Fitting a minibinder to a Streptomyces NTF2 family protein

A site built mostly of loops poses a mixed chemical problem. Exposed backbone groups, nonpolar side chains and charges lie close together, and a binder must compensate each polar group for the water it displaces. Here such a site, on a nuclear transport factor 2 (NTF2) family protein from Streptomyces, was the target of a helical minibinder of 70 residues. Nothing was measured experimentally; all structures and binding effects were computed predictions.

Target sequence: MTVEDFSEVTLRRQRVANDAMYAGDPEPFMAMWSRSEDVSLFGAFGPCKTGWPALSEVFRWVGGRFSNGAMRTEFEVVHAGTELAYTVGYERGELSVDGGPVGPVAIRVTQMYRAEEGQWRLIHRHGDFAPVDESPGR

Starting binder sequence: GAFSREEVERVWALVRERIEEWGWPLPSAEAREEAVRRAVERARRRGGDVEEAAELAFRILNQARFLGPR

Each design was made from the current lead, initially the starting binder, and compared with it. Residues belong to the binder unless identified as the target's.

Design 1 introduced R65Y+R70L. In helix 3, R65 had hydrogen-bonded to the backbone of target P101, while the terminal R70 had no lasting partner. Predicted binding worsened, and the lead was kept. The variant could not be placed reliably on the target. Loss of the arginine's hydrogen bond was a plausible cause, although the two replacements were not separated.

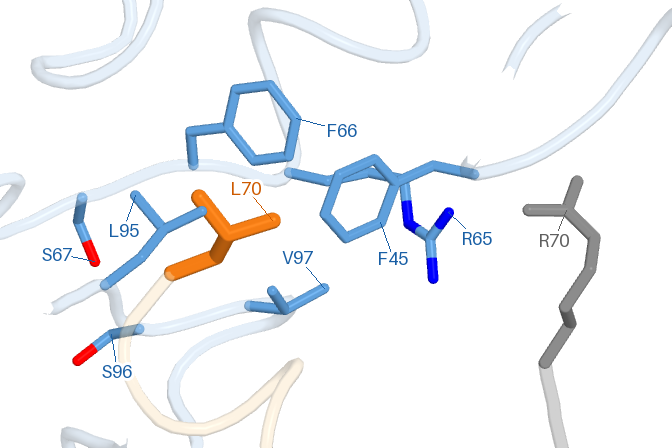
R70L is overlaid on the earlier pose with target F45, R65, F66, S67, L95, S96 and V97, the old side chain in gray, the new in orange and the target in blue. Each close-up shows one of several predicted models, with close polar atoms joined by dashes; the text follows the consensus of the predictions, so the two can differ.

Design 2 combined R38M+R65K. R38, in helix 2, had formed a salt bridge with target D133, and R65 had bonded to the backbone of target P101. In this binder, the pair reduced computed binding and was dropped. No dependable pose emerged. Methionine cannot form a salt bridge, and lysine keeps arginine's charge without its broad array of hydrogen-bond donors, so either change could have been responsible.

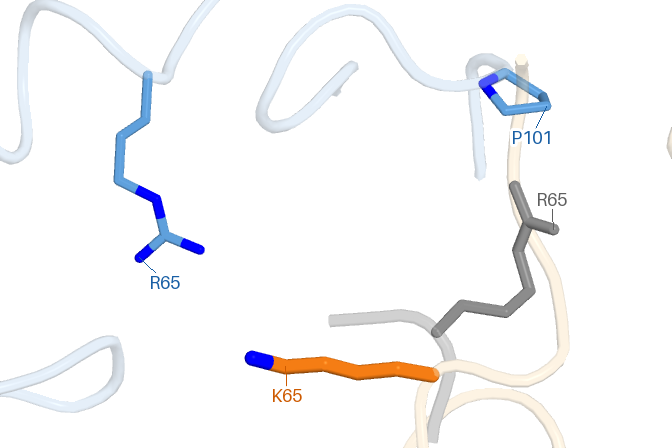
R65K is superimposed on the earlier pose beside target R65 and P101.

Design 3 made the single replacement R46I in helix 2, where arginine had only grazed target S135 and R138. In its presence, predicted binding appeared greatly enhanced, and this design became the current lead. I46 rested against target E134 and R138, with a backbone hydrogen bond to the latter, and E52 gained a salt bridge to target R138. Meanwhile, R38 and R42 lost contact with target D133, and I60 with target V132. Removing a positive charge probably let the target's arginine settle against the binder, outweighing those losses.

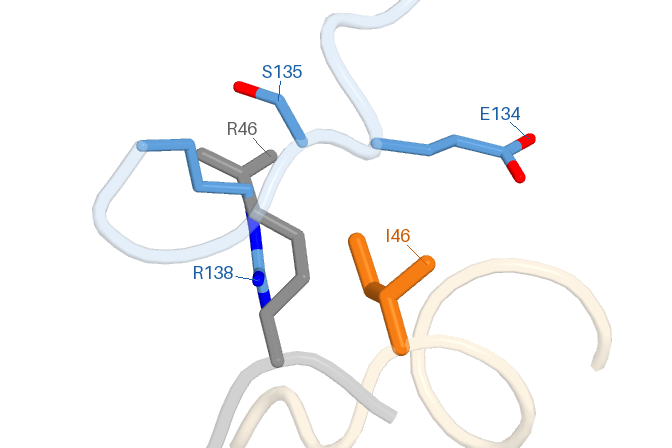
R46I is shown with target E134, S135 and R138.

Design 4 carried L56I+F66L, both in helix 3. L56 had touched target V132, and F66 had nestled among target F45, V97, V105 and F129. For this pair, the computed binding verdict was strongly unfavorable, and the lead stood. The variant's position was uncertain, but leucine may have covered the nonpolar patch less well than the aromatic ring in this sequence context.

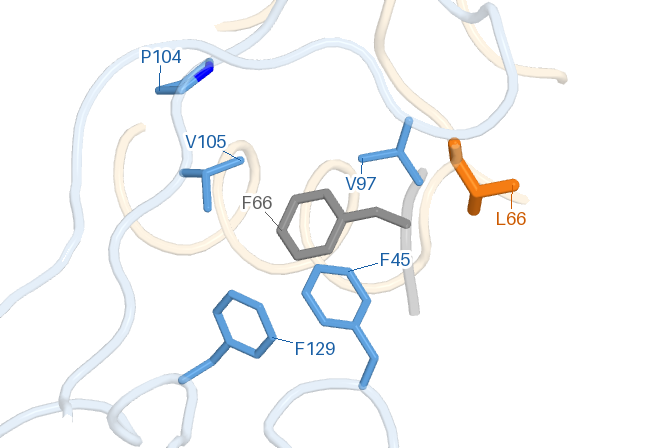
F66L is laid onto the earlier pose among target F45, V97, P104, V105 and F129.

Design 5 tested F66L alone, removing the ring that had met target F45, V97, V105 and F129. The replacement rendered the binder far less potent in predicted binding and was discarded. Again there was no trustworthy pose. F66L was thus sufficient to damage this lead, and the preceding result said little about L56I.

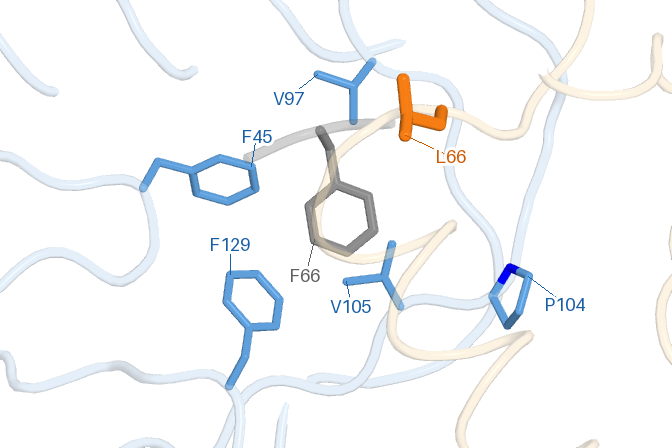
The lone F66L replacement is overlaid on the earlier pose with target F45, V97, P104, V105 and F129.

Design 6 introduced I46Q+R59I. I46 had lain against target E134 and R138, and R59, in helix 3, against target V132. The variant's modelled grip was much looser than before, so the lead was retained. Q46 still reached target E134 but no longer held target R138, and I59 scarcely met target V132. Polar glutamine may have offered a poorer packing surface, while isoleucine probably lacked arginine's reach.

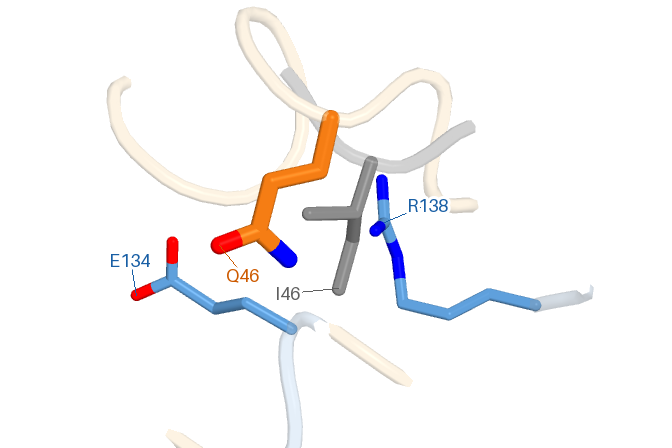
I46Q appears beside target E134 and R138.

Design 7 paired W22L+Q63Y. W22, in helix 1, had covered target E94, V102, G103 and P104, whereas Q63, in helix 3, had only brushed target F129 and A130. The predicted consequence was weaker binding, and neither replacement was kept. Y63 hydrogen-bonded to the backbone of target A106 and leaned on target F129, but L22 retained only a faint contact with target P104. Losing the broad indole surface apparently cost more than the tyrosine supplied.

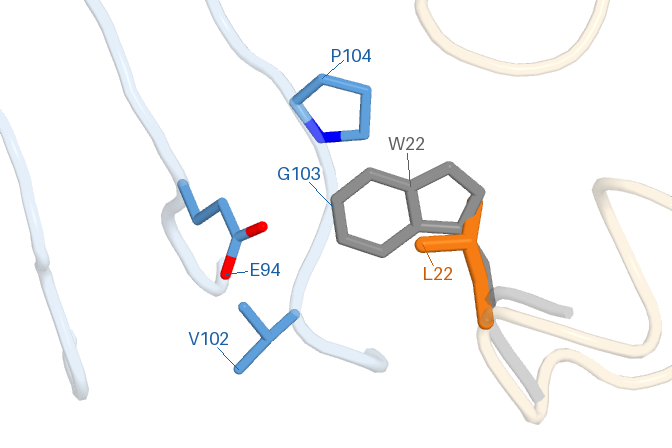
W22L is drawn with target E94, V102, G103 and P104.

Design 8 placed F58E+L67N in helix 3. F58 had rested on target P104, and L67 on target F45 and F129. Together, these replacements sharply reduced computed binding, leaving the lead unchanged. No new contacts could be assigned with confidence. Both changes put polar groups opposite nonpolar rings, where they would probably shed water without finding hydrogen-bond partners.

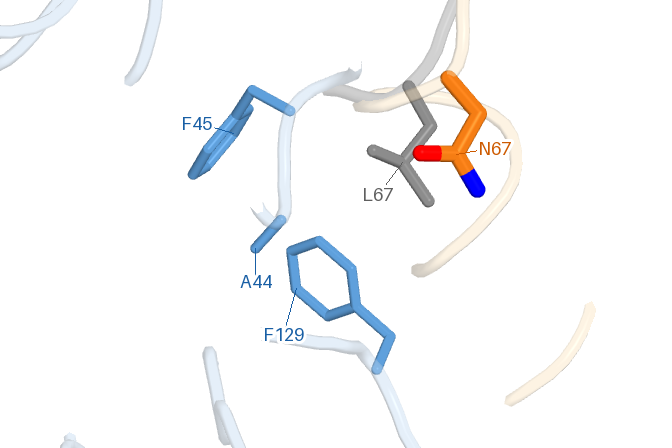
L67N is shown with target A44, F45 and F129.

Design 9 combined R42H+L56I. R42, in helix 2, had formed a salt bridge with target E134, and L56 had contacted target V132. With both replacements present, predicted binding appeared enhanced, and the variant became the current lead. H42 hydrogen-bonded to target E134 and also pressed against target V132, which I56 continued to touch. The compact imidazole may have suited this boundary between acidic and nonpolar surface, although the gain could be credited only to the pair.

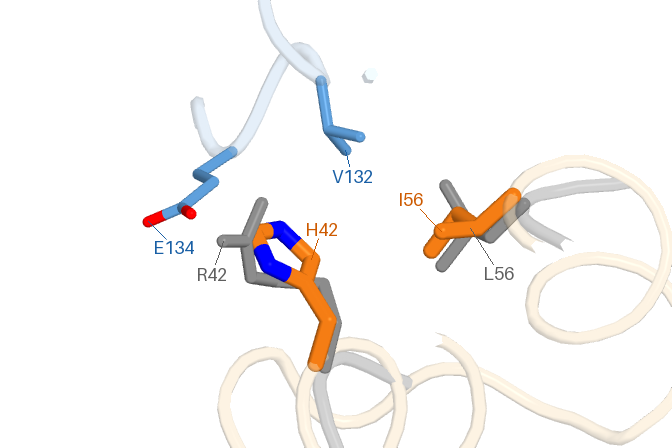
R42H and L56I appear with target V132 and E134.

Design 10 carried A2P+F66L. A2, in the N-terminal loop, had no persistent target contact. F66 had occupied the patch of target F45, V97, V105 and F129 and made a backbone hydrogen bond to target R65. The verdict on predicted binding was strongly unfavorable, and the lead remained. No reliable pose was found. The result resembled the earlier removals of this ring, though proline could also have contributed.

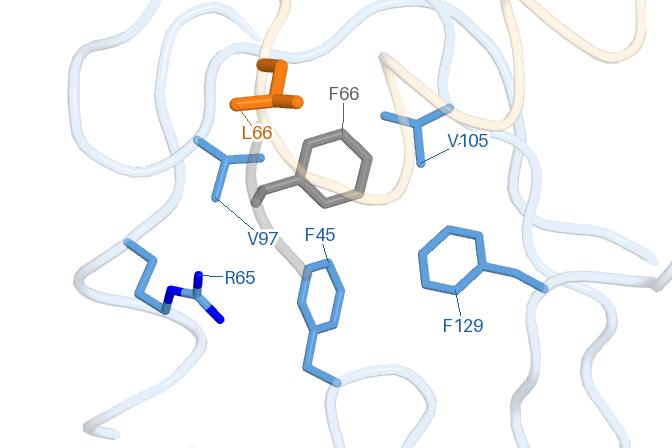
F66L is superimposed on the earlier pose with target F45, R65, V97, V105 and F129.

Design 11 introduced V15A+F66L. V15, in helix 1, had made no steady contact with the target, while F66 had engaged the same nonpolar patch and target R65. The pair rendered the binder more potent in predicted binding, and both replacements passed into the current lead. A15 stayed off the interface, L66 touched only target V105 and F129, and R59 lost a hydrogen bond to the backbone of target P131. These contacts did not explain the improvement. Alanine might have adjusted helix packing to accommodate leucine; in any case, the effect of F66L seemed to depend on the surrounding sequence.

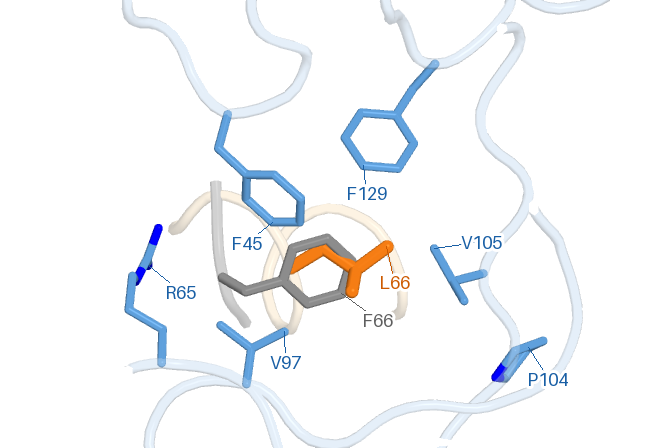
F66L is drawn among target F45, R65, V97, P104, V105 and F129.

Design 12 tested R45N+N62L. R45, in helix 2, had formed a salt bridge with target E134. N62, in helix 3, had lain against target P104 and hydrogen-bonded to its backbone. The variant's computed grip was far looser than before, and it was set aside. Its placement was unresolved, but asparagine lacks the charge for the salt bridge and a leucine side chain cannot hydrogen-bond, so both polar links were probably lost.

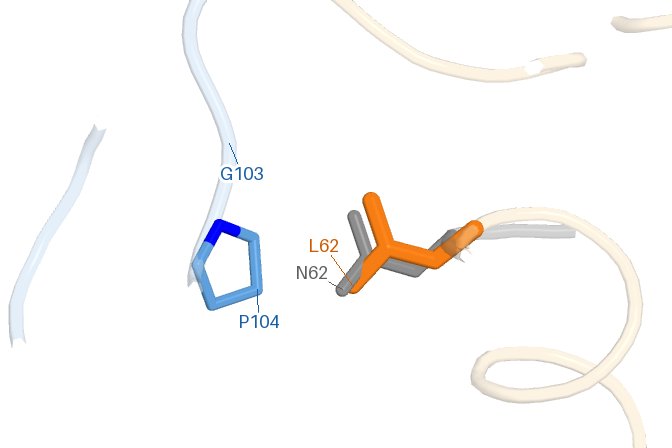
N62L is laid onto the earlier pose beside target G103 and P104.

Design 13 combined W22Y+I46R. W22 had spanned target E94, V102, G103 and P104, and I46 had held target E134 and R138. Predicted binding worsened greatly, so the lead was kept. Y22 gained a hydrogen bond to target E94 but lost target V102. R46 exchanged the isoleucine's partners for a salt bridge to target D133, a bond to the backbone of target S135 and contact with target G137. Elsewhere, H42 touched target E134 without its hydrogen bond, R59 left target V132, and R65 lost its bond to target L95. The new polar contacts apparently could not repay this wider disturbance.

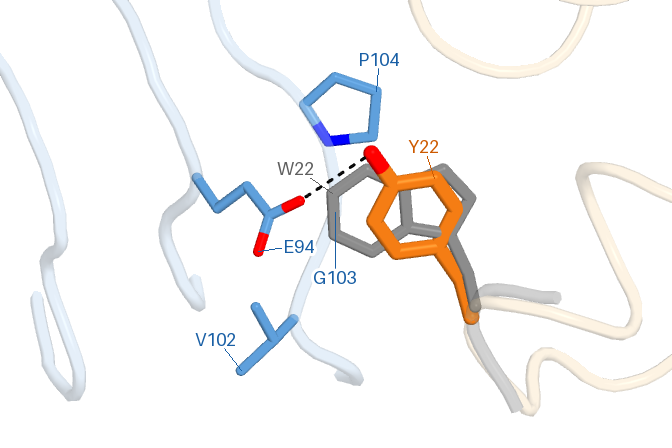
W22Y is shown with target E94, V102, G103 and P104.

Design 14 carried R65K+L66I. In the current lead, R65 had hydrogen-bonded to the backbone of target L95, P101, G103 and P104, and L66 had touched target V105 and F129. In this binder, the pair greatly reduced modelled binding and was not adopted. K65 held only target P101, and R59 lost target V132, although I66 added target F45 to the leucine's partners. The likeliest cause was that lysine's amine could not bridge several backbone carbonyls as the guanidinium group had.

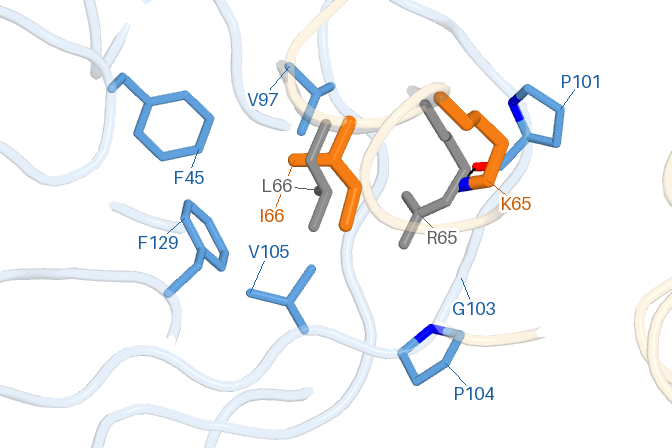
R65K and L66I appear with target F45, V97, P101, G103, P104, V105 and F129.

Design 15 introduced R45L+L67A. R45 had paired with target E134, and L67 had rested against target F45 and F129. In the presence of these replacements, predicted binding appeared diminished, and the lead stood. L45 had no stable partner and A67 merely skimmed target R65 and D98, though L66 gained a backbone hydrogen bond to target R65. The missing salt bridge and the reduced cover of the aromatic rings could each have mattered.

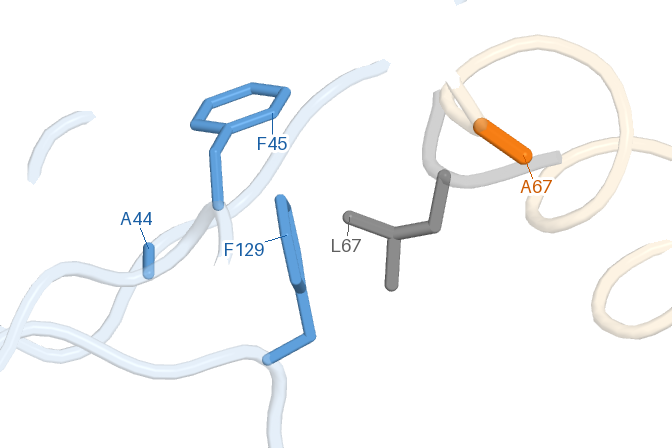
L67A is drawn beside target A44, F45 and F129.

Design 16 paired F58M+N62Y. Both original residues had contacted target P104, with N62 also bonding to its backbone. The computed binding verdict was strongly unfavorable, and neither change was retained. Without a dependable pose, the cause remained conjectural: tyrosine may have been too bulky for the asparagine's place, and flexible methionine may have matched the proline less well than a flat ring.

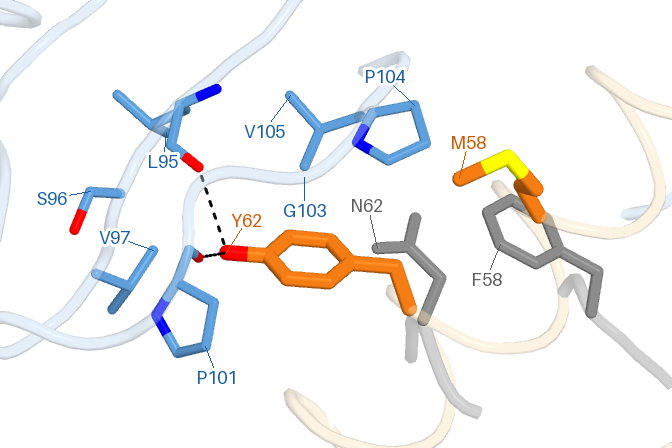
F58M and N62Y are shown with target L95, S96, V97, P101, G103, P104 and V105.

Design 17 made the single replacement R45Q, at the arginine that had formed a salt bridge with target E134. It rendered the binder less potent in predicted binding, and the lead was unchanged. Q45 made no lasting target contact, although R59 regained its bond to the backbone of target P131. Since neutral asparagine and leucine had also appeared here in poorer designs, the positive charge probably mattered.

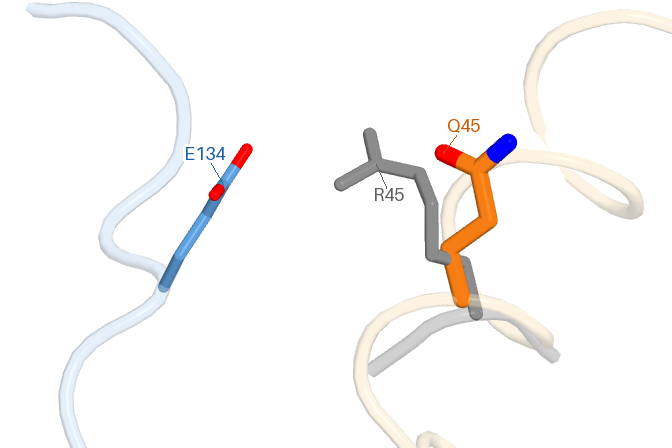
R45Q appears beside target E134.

The best design overall was design 11, which carried V15A+R42H+R46I+L56I+F66L. Its interface was modelled with confidence, and its predicted binding was far better than that of the starting binder.

Final binder sequence: GAFSREEVERVWALARERIEEWGWPLPSAEAREEAVRRAVEHARRIGGDVEEAAEIAFRILNQARLLGPR

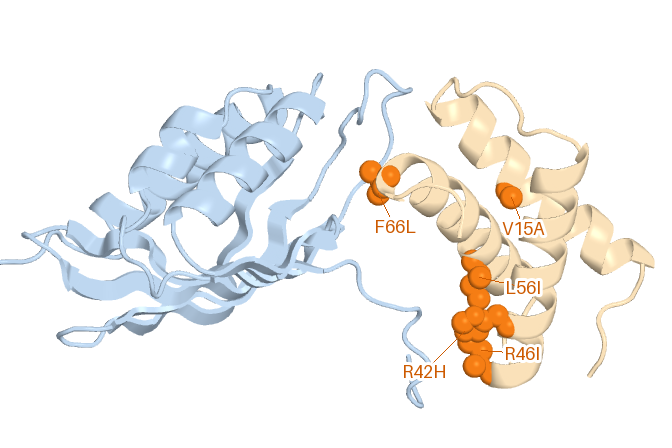
The final complex is shown with the target in pale blue, the binder in pale orange and the side chains that differ from the start as orange spheres.

Taken together, the predictions favored a binder that matched three regions. Around the target loop from P101 to P104, they favored aromatic surfaces at W22, W24 and F58, with N62 and R65 donating hydrogen bonds to exposed backbone. W24 was never varied, and the others changed only in paired replacements, so their individual roles were inferred. At target F45, V105 and F129, the predictions favored substantial nonpolar side chains at binder positions 66 and 67, with leucine succeeding at 66 only alongside V15A.

Along the target's tail, from V132 to R138, the predictions favored nonpolar isoleucine at binder position 46 and positively charged arginine at 45, each supported by a single replacement. H42, I56 and R59 surrounded target V132, and acidic E52 complemented target R138. The changes to avoid, on this computed evidence, were arginine or glutamine at 46, a neutral residue at 45, lysine or tyrosine at 65, larger substitutes for N62, and smaller or more polar side chains at 22, 58 and 67.